Side-chain replacements in an antibody against molybdopterin synthase

The surface covered by this antibody Fv lay on the catalytic subunit of molybdopterin synthase from Chlorobiaceae. It comprised a helix bearing both nonpolar and charged side chains, the strand that follows it, and a neighbouring loop. All structures and effects on binding described here were computed predictions, plausible perhaps, but never measured.

Target sequence: MISAHITIDRIDSWEFDMAASGSLGAELRFNGIVRDMEAGNRIGALHYEHYEGMAEQELRRIAGMAVERFSLEALHCVHRVGSIPVGESAVVVLVRSKHRGESLQALAWFMDELKQVVPIWKVGSSPA

Starting design: VH: QITLKESGPTLVKPTQTLTLTCTFSGFELVNIDDGISWIRQPPGKALEWLASINGFDLEFYNPSLKSRLTVTKDTSKNQVVLTMTNMDPVDTATYYCARSVDDVLLYWGQGTLVTVSS VL: DIQMTQSPSSLSTSVGDRVTITCRASQDIFMKVAWYQQKPGKAPKLLIYDARSLASGVASRFSGSGSGTDFTFTISSLQPEDVATYFCQQYRRRPYTFGQGTKLEIK

Computed backbone of the complex, before any changes:
Amino acid sequence: MISAHITIDRIDSWEFDMAASGSLGAELRFNGIVRDMEAGNRIGALHYEHYEGMAEQELRRIAGMAVERFSLEALHCVHRVGSIPVGESAVVVLVRSKHRGESLQALAWFMDELKQVVPIWKVGSSPA
Amino acid sequence: QITLKESGPTLVKPTQTLTLTCTFSGFELVNIDDGISWIRQPPGKALEWLASINGFDLEFYNPSLKSRLTVTKDTSKNQVVLTMTNMDPVDTATYYCARSVDDVLLYWGQGTLVTVSS
Amino acid sequence: DIQMTQSPSSLSTSVGDRVTITCRASQDIFMKVAWYQQKPGKAPKLLIYDARSLASGVASRFSGSGSGTDFTFTISSLQPEDVATYFCQQYRRRPYTFGQGTKLEIK
Repeated sequence: MISAHITIDRIDSWEFDMAASGSLGAELRFNGIVRDMEAGNRIGALHYEHYEGMAEQELRRIAGMAVERFSLEALHCVHRVGSIPVGESAVVVLVRSKHRGESLQALAWFMDELKQVVPIWKVGSSPA
Repeated sequence: QITLKESGPTLVKPTQTLTLTCTFSGFELVNIDDGISWIRQPPGKALEWLASINGFDLEFYNPSLKSRLTVTKDTSKNQVVLTMTNMDPVDTATYYCARSVDDVLLYWGQGTLVTVSS
Repeated sequence: DIQMTQSPSSLSTSVGDRVTITCRASQDIFMKVAWYQQKPGKAPKLLIYDARSLASGVASRFSGSGSGTDFTFTISSLQPEDVATYFCQQYRRRPYTFGQGTKLEIK
């Protein structure tokens, strides 16, 4: 089970639609939160652009790869674009598996793949 | 204050294994977006990225050198170690370690010149 | 691998002049380019990241621009302390790669 979304809306409390399962032993939620420092500069917000269409397609593709590679039950992802204030989430990932090891490994792998292949990038920042 | 310092031999014979240590302070290498990278610069030539390790112990290597490189981390000593096997005179370079955040190399060590010669 | 082609390889100019250095990436790197200054016998120093963002403590005479494959680094008014070699670097995809450098001198 996979899903991938891109939105300009706030995602900090994003809820993914999921059925209950008796076979799950782990559920891991990750929030990638905008911090107030970037390369030694104090900032108030980050600004992201994306390659519309392609970014969501690539997110969905690497989510599917993670599910296969780590034998996950599910990986769901939402990435925010536009202007993201400090303290708000830029990305939320939810991973489900039988045992915690699969989810922990999958999250680390997925976040690195996202950075390497998904065309979402910072275009600038605003001062605090 | 963030500091990084490279240490190890300055002269290595061909075929020997080079081991370099990066000792750092002023930050903890604990999250996925923070890393220590090894970069070398042959005299008068471009910089070349060699390897990186992040706070989640993910290791990344330049594919052209992958079979010769190992990067490891000792968090109890604030050290990252680079090992490079089968050294050759063309590997003569200044070797740097640098702290990366989101793959940007923000802080560099002073570098150490390694000469490979008979 | 993504190749970074930097131009010119060397430049000699006068204090107060505008300096322009370019980098071309062999593939789209969006804005994932950094510019470094390296003085003789010293480690590189980050000046610009994400194509146009100034690193902390870097003088405002330094700037960067561009997106996609073509990037420009500018010194608006050259100062004596700016004698150095300047490098671009892409970090869009591993292996991360550098331009061959531009040696900047004052005549």

Antibody residues carry H: or L: for the heavy or light chain, and target residues have no prefix. Numbering runs sequentially along each chain. Each round was built on, and compared with, the baseline, meaning the best design up to that point.

1. L:Y96F removed the hydroxyl from a CDR-L3 tyrosine that hydrogen-bonded to Q116 on the target helix. Predicted binding was greatly reduced, and the antibody could no longer be placed reliably on the target. Because the ring was retained, the hydroxyl and its bond were the likely loss.

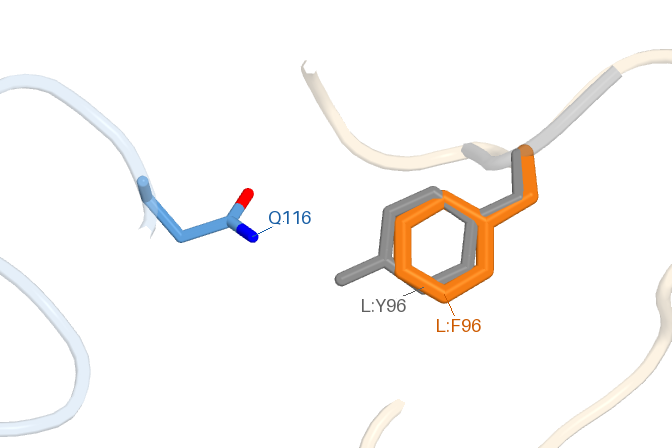
L:Y96F is overlaid on the baseline pose beside Q116, with the old side chain gray, the new one orange and the target blue. Dashes in these pictures mark polar contacts in a single prediction; the text counts only contacts that most of the models share.

2. L:Y49E put an acid in place of a framework tyrosine that lay against E38 and A39 in the target loop and hydrogen-bonded to E38. The predicted effect was strongly negative, with no dependable pose. Glutamate offers less nonpolar surface for packing, and its charge may also have repelled E38.

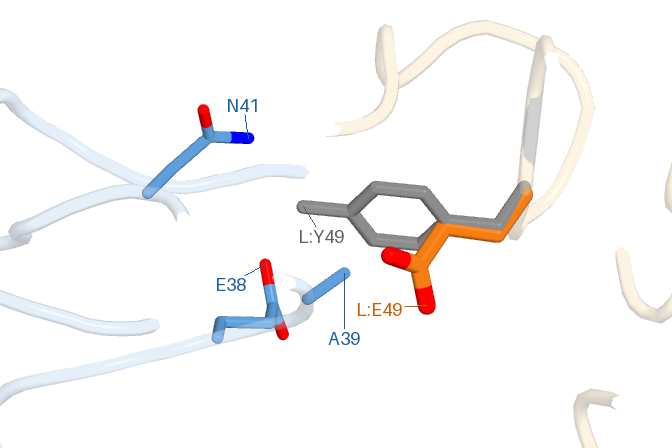
L:Y49E is overlaid on the baseline pose near E38, A39 and N41.

3. L:Y49N exchanged the same tyrosine, with its contacts to E38 and A39, for a small neutral amide. This was predicted to impair binding severely, and the complex was again poorly defined. Repulsion could not explain both results, which pointed to lost nonpolar packing against the loop.

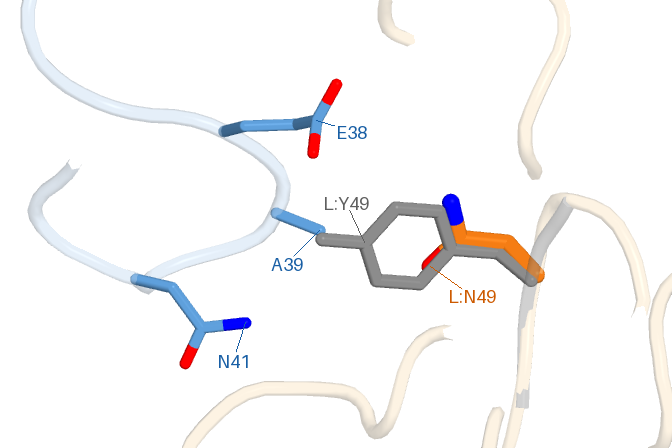
L:Y49N is superimposed on the baseline pose beside E38, A39 and N41.

4. H:I32F enlarged a CDR-H1 residue that rested on A108 of the helix. Predicted binding was improved, and the variant became the baseline. The phenylalanine kept A108 and also reached M111 and D112, so the gain probably came from covering more of the helix with a broad ring.

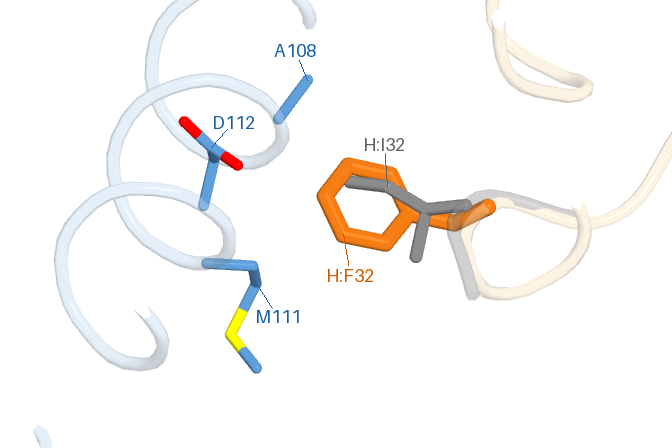
H:I32F is shown with A108, M111 and D112.

5. L:Y49H/L:R92Y changed the tyrosine on E38 and A39 along with a CDR-L3 arginine that, in the starting design, leaned on V117 and hydrogen-bonded to the backbone of Q116 and V117. The pair was predicted to be highly deleterious and gave no trustworthy pose. A smaller, more polar ring at the loop or the loss of arginine's hydrogen-bond donors could have been responsible, and the two were not separated.

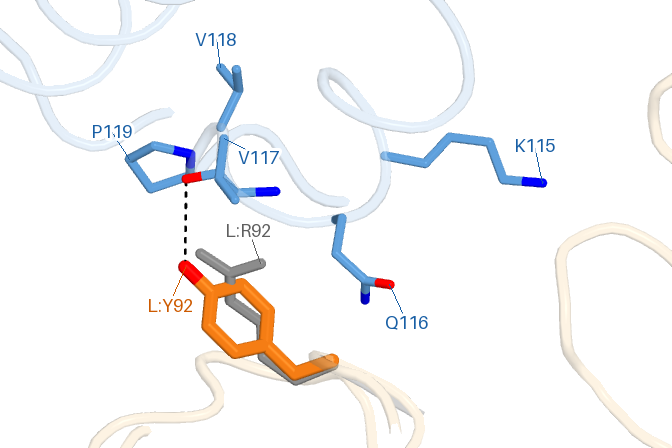
L:R92Y is shown beside the target stretch from K115 to P119.

6. H:D33S shortened and neutralised a CDR-H1 aspartate that formed a salt bridge with K115. Predicted binding was sharply reduced, leaving the antibody's placement uncertain. In this baseline, the position seemed to need more charge or reach than serine could supply.

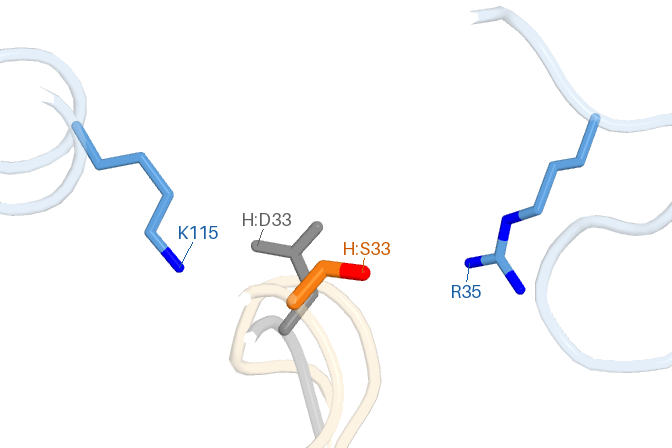
H:D33S is shown with R35 and K115.

7. L:Y96W substituted a bulkier aromatic for the tyrosine bonded to Q116. The predicted effect was strongly negative, and no reliable complex emerged. Tryptophan can donate a hydrogen bond, but from a different position, so this result and round 1 suggested that the site favoured tyrosine's particular geometry.

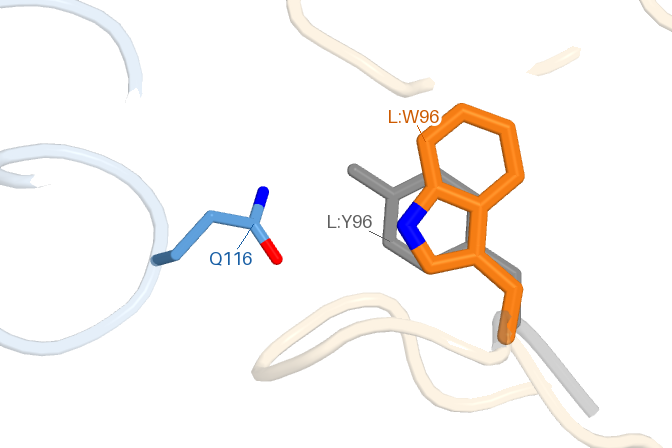
L:Y96W is shown next to Q116.

8. H:F32W/L:F30I enlarged the ring lying on A108, M111 and D112 while removing a CDR-L1 ring that touched P119 and W121. Together the replacements were predicted to improve binding, and both were carried forward. H:W32 now lay against target F30, M111 and K115, whereas L:I30 kept only W121. Nearby, H:D33 switched its salt bridge from K115 to R35, H:D34 also paired with R35, and H:F56 met A108. L:M31 lost W121, and L:R92 lost its bond to V117. Wider packing by the indole was a plausible cause, although this round alone could not assign the credit.

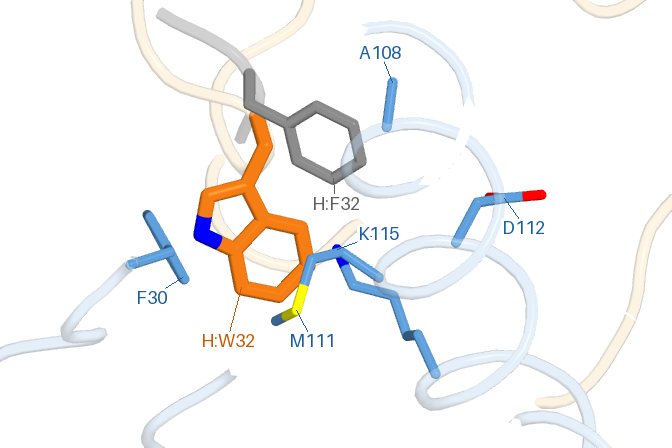
H:F32W is shown among target F30, A108, M111, D112 and K115.

9. H:F56W enlarged the CDR-H2 ring that had just come to rest on A108. It was predicted to be beneficial and entered the baseline. The tryptophan contacted target F30, L107 and A108, probably burying more of the nonpolar patch beside H:W32. Elsewhere, L:I30 gained P119, L:M31 recovered W121, and H:R99 no longer sat close to the like charge of R35, any of which may have helped.

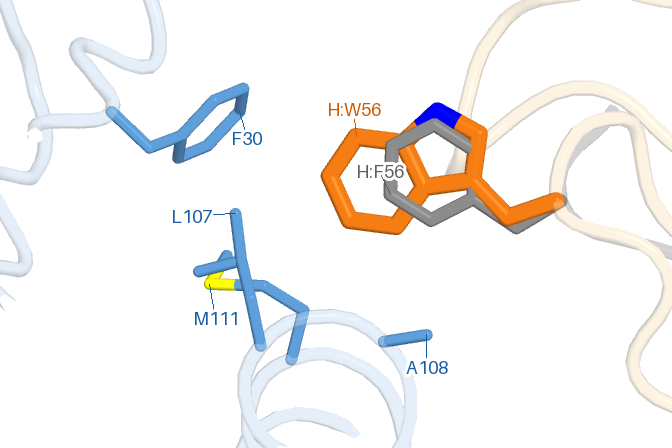
H:F56W is shown with target F30, L107, A108 and M111.

10. H:D33Q put a longer, neutral amide in place of the aspartate now paired with R35. Predicted binding was essentially unchanged, so the baseline stood. Glutamine only grazed R35, while H:W56 gained M111 and L:R93 bonded to the backbone of Q116. Charge here thus appeared dispensable. The contrast with round 6 could have reflected either glutamine's greater reach or the rearranged interface.

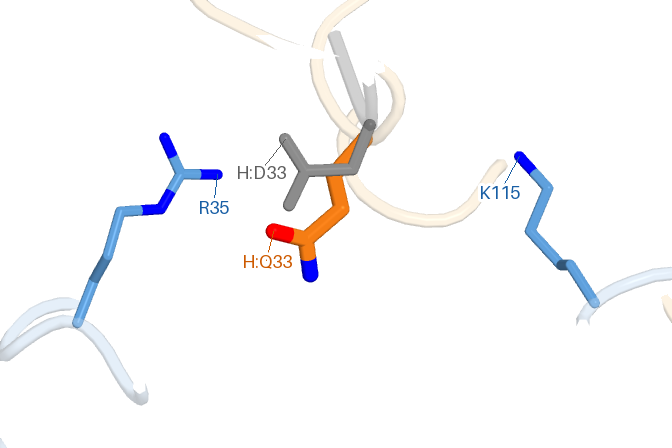
H:D33Q is drawn alongside R35 and K115.

11. H:W32I/H:W56F restored the starting residues at both tryptophans, which between them covered target F30, L107, A108, M111 and K115. This was predicted to impair binding greatly, and no pose could be trusted. The result supported the value of large rings on this patch without showing each one's share.

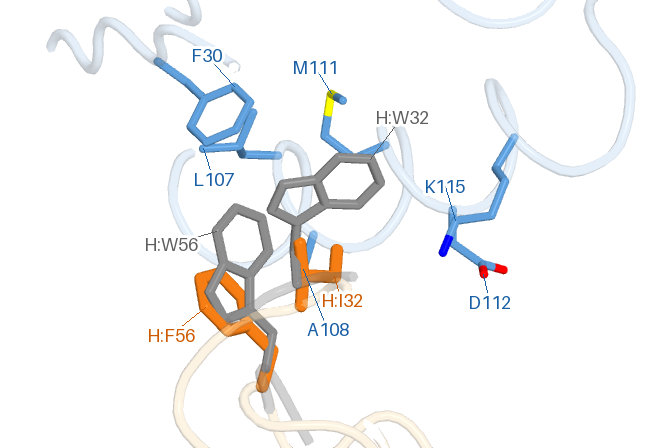
H:W32I/H:W56F is shown with target F30, L107, A108, M111, D112 and K115.

12. H:D103G removed a CDR-H3 side chain that formed a salt bridge with K115. Predicted binding was reduced. Glycine made no consistent target contact, and L:Y96 lost its bond to Q116, although L:R93 gained one to that residue's backbone. The missing charge pair was the simplest explanation, perhaps compounded by a more flexible loop.

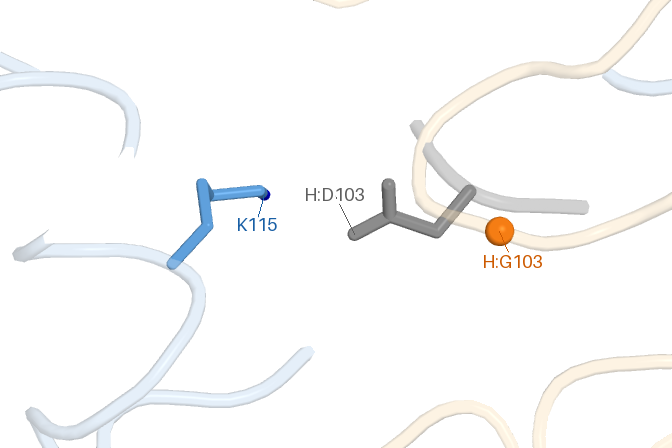
H:D103G is shown beside K115.

13. H:W32P placed proline where tryptophan had lain against target F30, M111 and K115. The replacement was predicted to be highly deleterious, with no well-defined complex. Proline probably could not span the same surface, and its restricted backbone may have distorted CDR-H1.

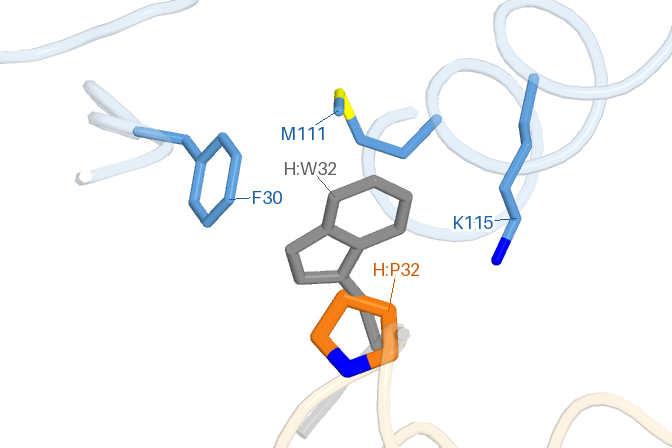
H:W32P is shown with target F30, M111 and K115.

14. L:I30F returned phenylalanine to the CDR-L1 position where isoleucine touched P119 and W121. The predicted effect was positive, and this became the baseline. The partners stayed the same, so the contacts alone did not explain the gain, though a flat ring may fit better against proline and tryptophan. In hindsight, H:F32W had probably driven the improvement in round 8.

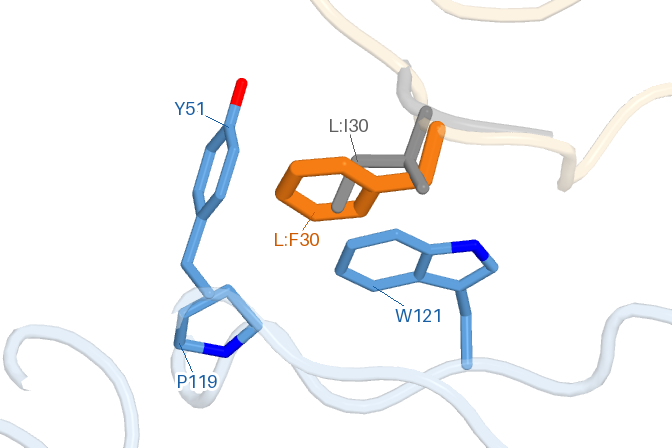
L:I30F is shown near Y51, P119 and W121.

15. L:Y49L swapped the tyrosine that bonded to E38 and covered E38 and A39 for an aliphatic residue. It was predicted to be about neutral, and tyrosine was retained. Leucine preserved the packing on both residues without the hydrogen bond. Nonpolar bulk therefore seemed to be what mattered, although the polar replacements had been tested on earlier baselines.

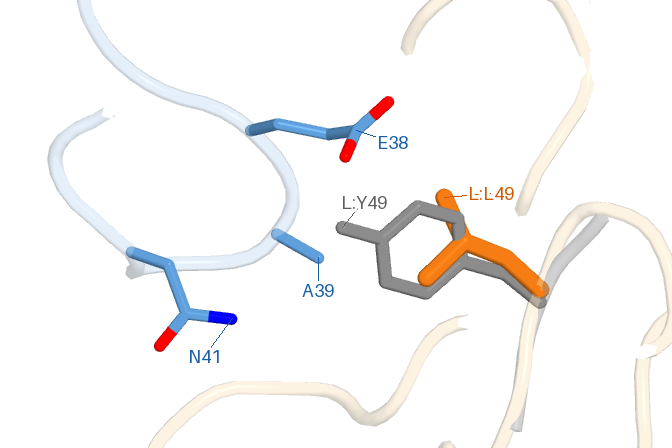
L:Y49L is shown with E38, A39 and N41.

16. H:D34E lengthened a CDR-H1 acid that by now made only marginal contact with R35. Predicted binding was effectively unchanged, and the replacement was not kept. Glutamate did form a salt bridge with R35, but the cost of shedding water and ordering a longer side chain may have cancelled the benefit.

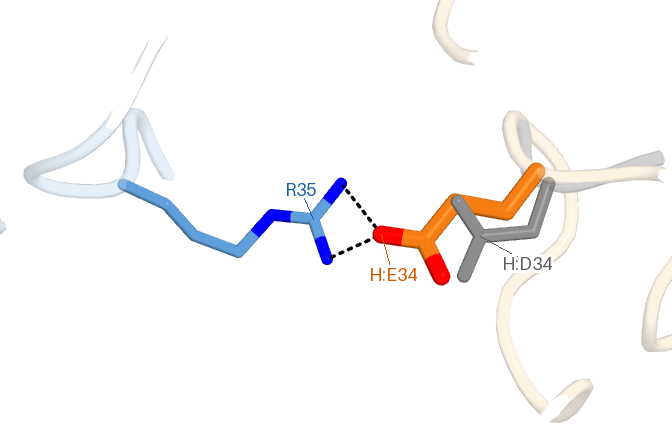
H:D34E is shown next to R35.

17. H:W32M/H:D102Q replaced the tryptophan on target F30, M111 and K115 and neutralised a CDR-H3 aspartate that bridged K115 and K122. Predicted binding was greatly reduced, and the pose became unreliable. Lost ring packing, lost charge pairing or both could have been the cause.

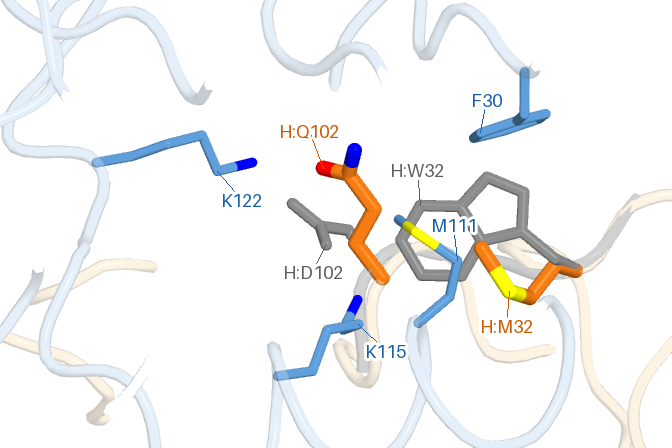
H:W32M/H:D102Q is overlaid on the baseline pose with target F30, M111, K115 and K122.

The best design overall came from round 14 and differed from the start only by H:I32W/H:F56W. Its predicted binding was greatly improved over the starting design, and its interface was modelled with confidence.

Final design: VH: QITLKESGPTLVKPTQTLTLTCTFSGFELVNWDDGISWIRQPPGKALEWLASINGWDLEFYNPSLKSRLTVTKDTSKNQVVLTMTNMDPVDTATYYCARSVDDVLLYWGQGTLVTVSS VL: DIQMTQSPSSLSTSVGDRVTITCRASQDIFMKVAWYQQKPGKAPKLLIYDARSLASGVASRFSGSGSGTDFTFTISSLQPEDVATYFCQQYRRRPYTFGQGTKLEIK

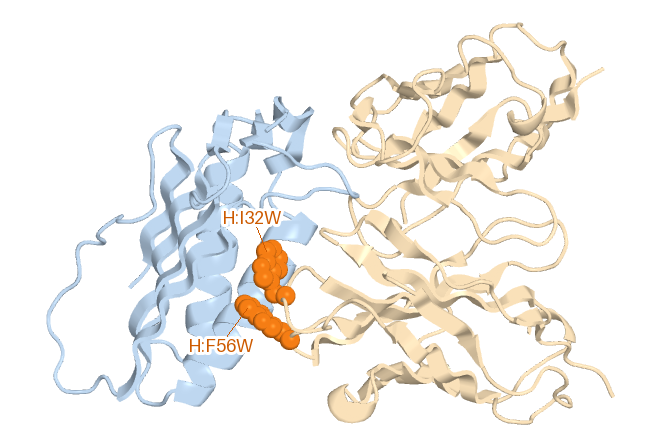
The final complex shows the target in pale blue, the antibody in pale orange and the side chains of H:I32W/H:F56W as orange spheres.

Against this target, the predictions favoured large aromatics on the nonpolar surfaces: H:W32 and H:W56 over target F30, L107, A108 and M111, and L:F30 against P119 and W121. They also favoured the hydroxyl of L:Y96 for Q116, the acid of H:D103 for K115, and tyrosine or leucine at L:49 against the loop. H:D102 paired with the target's lysines and L:R92 bonded to its backbone, so both looked worth keeping, although neither was changed alone.

The predictions disfavoured shrinking the tryptophan pair, proline at H:32, serine at H:33, glycine at H:103, glutamate or asparagine at L:49, and phenylalanine or tryptophan at L:96. Adding or removing a salt bridge to R35 made little difference, and the computed gains appeared to come mainly from broader packing.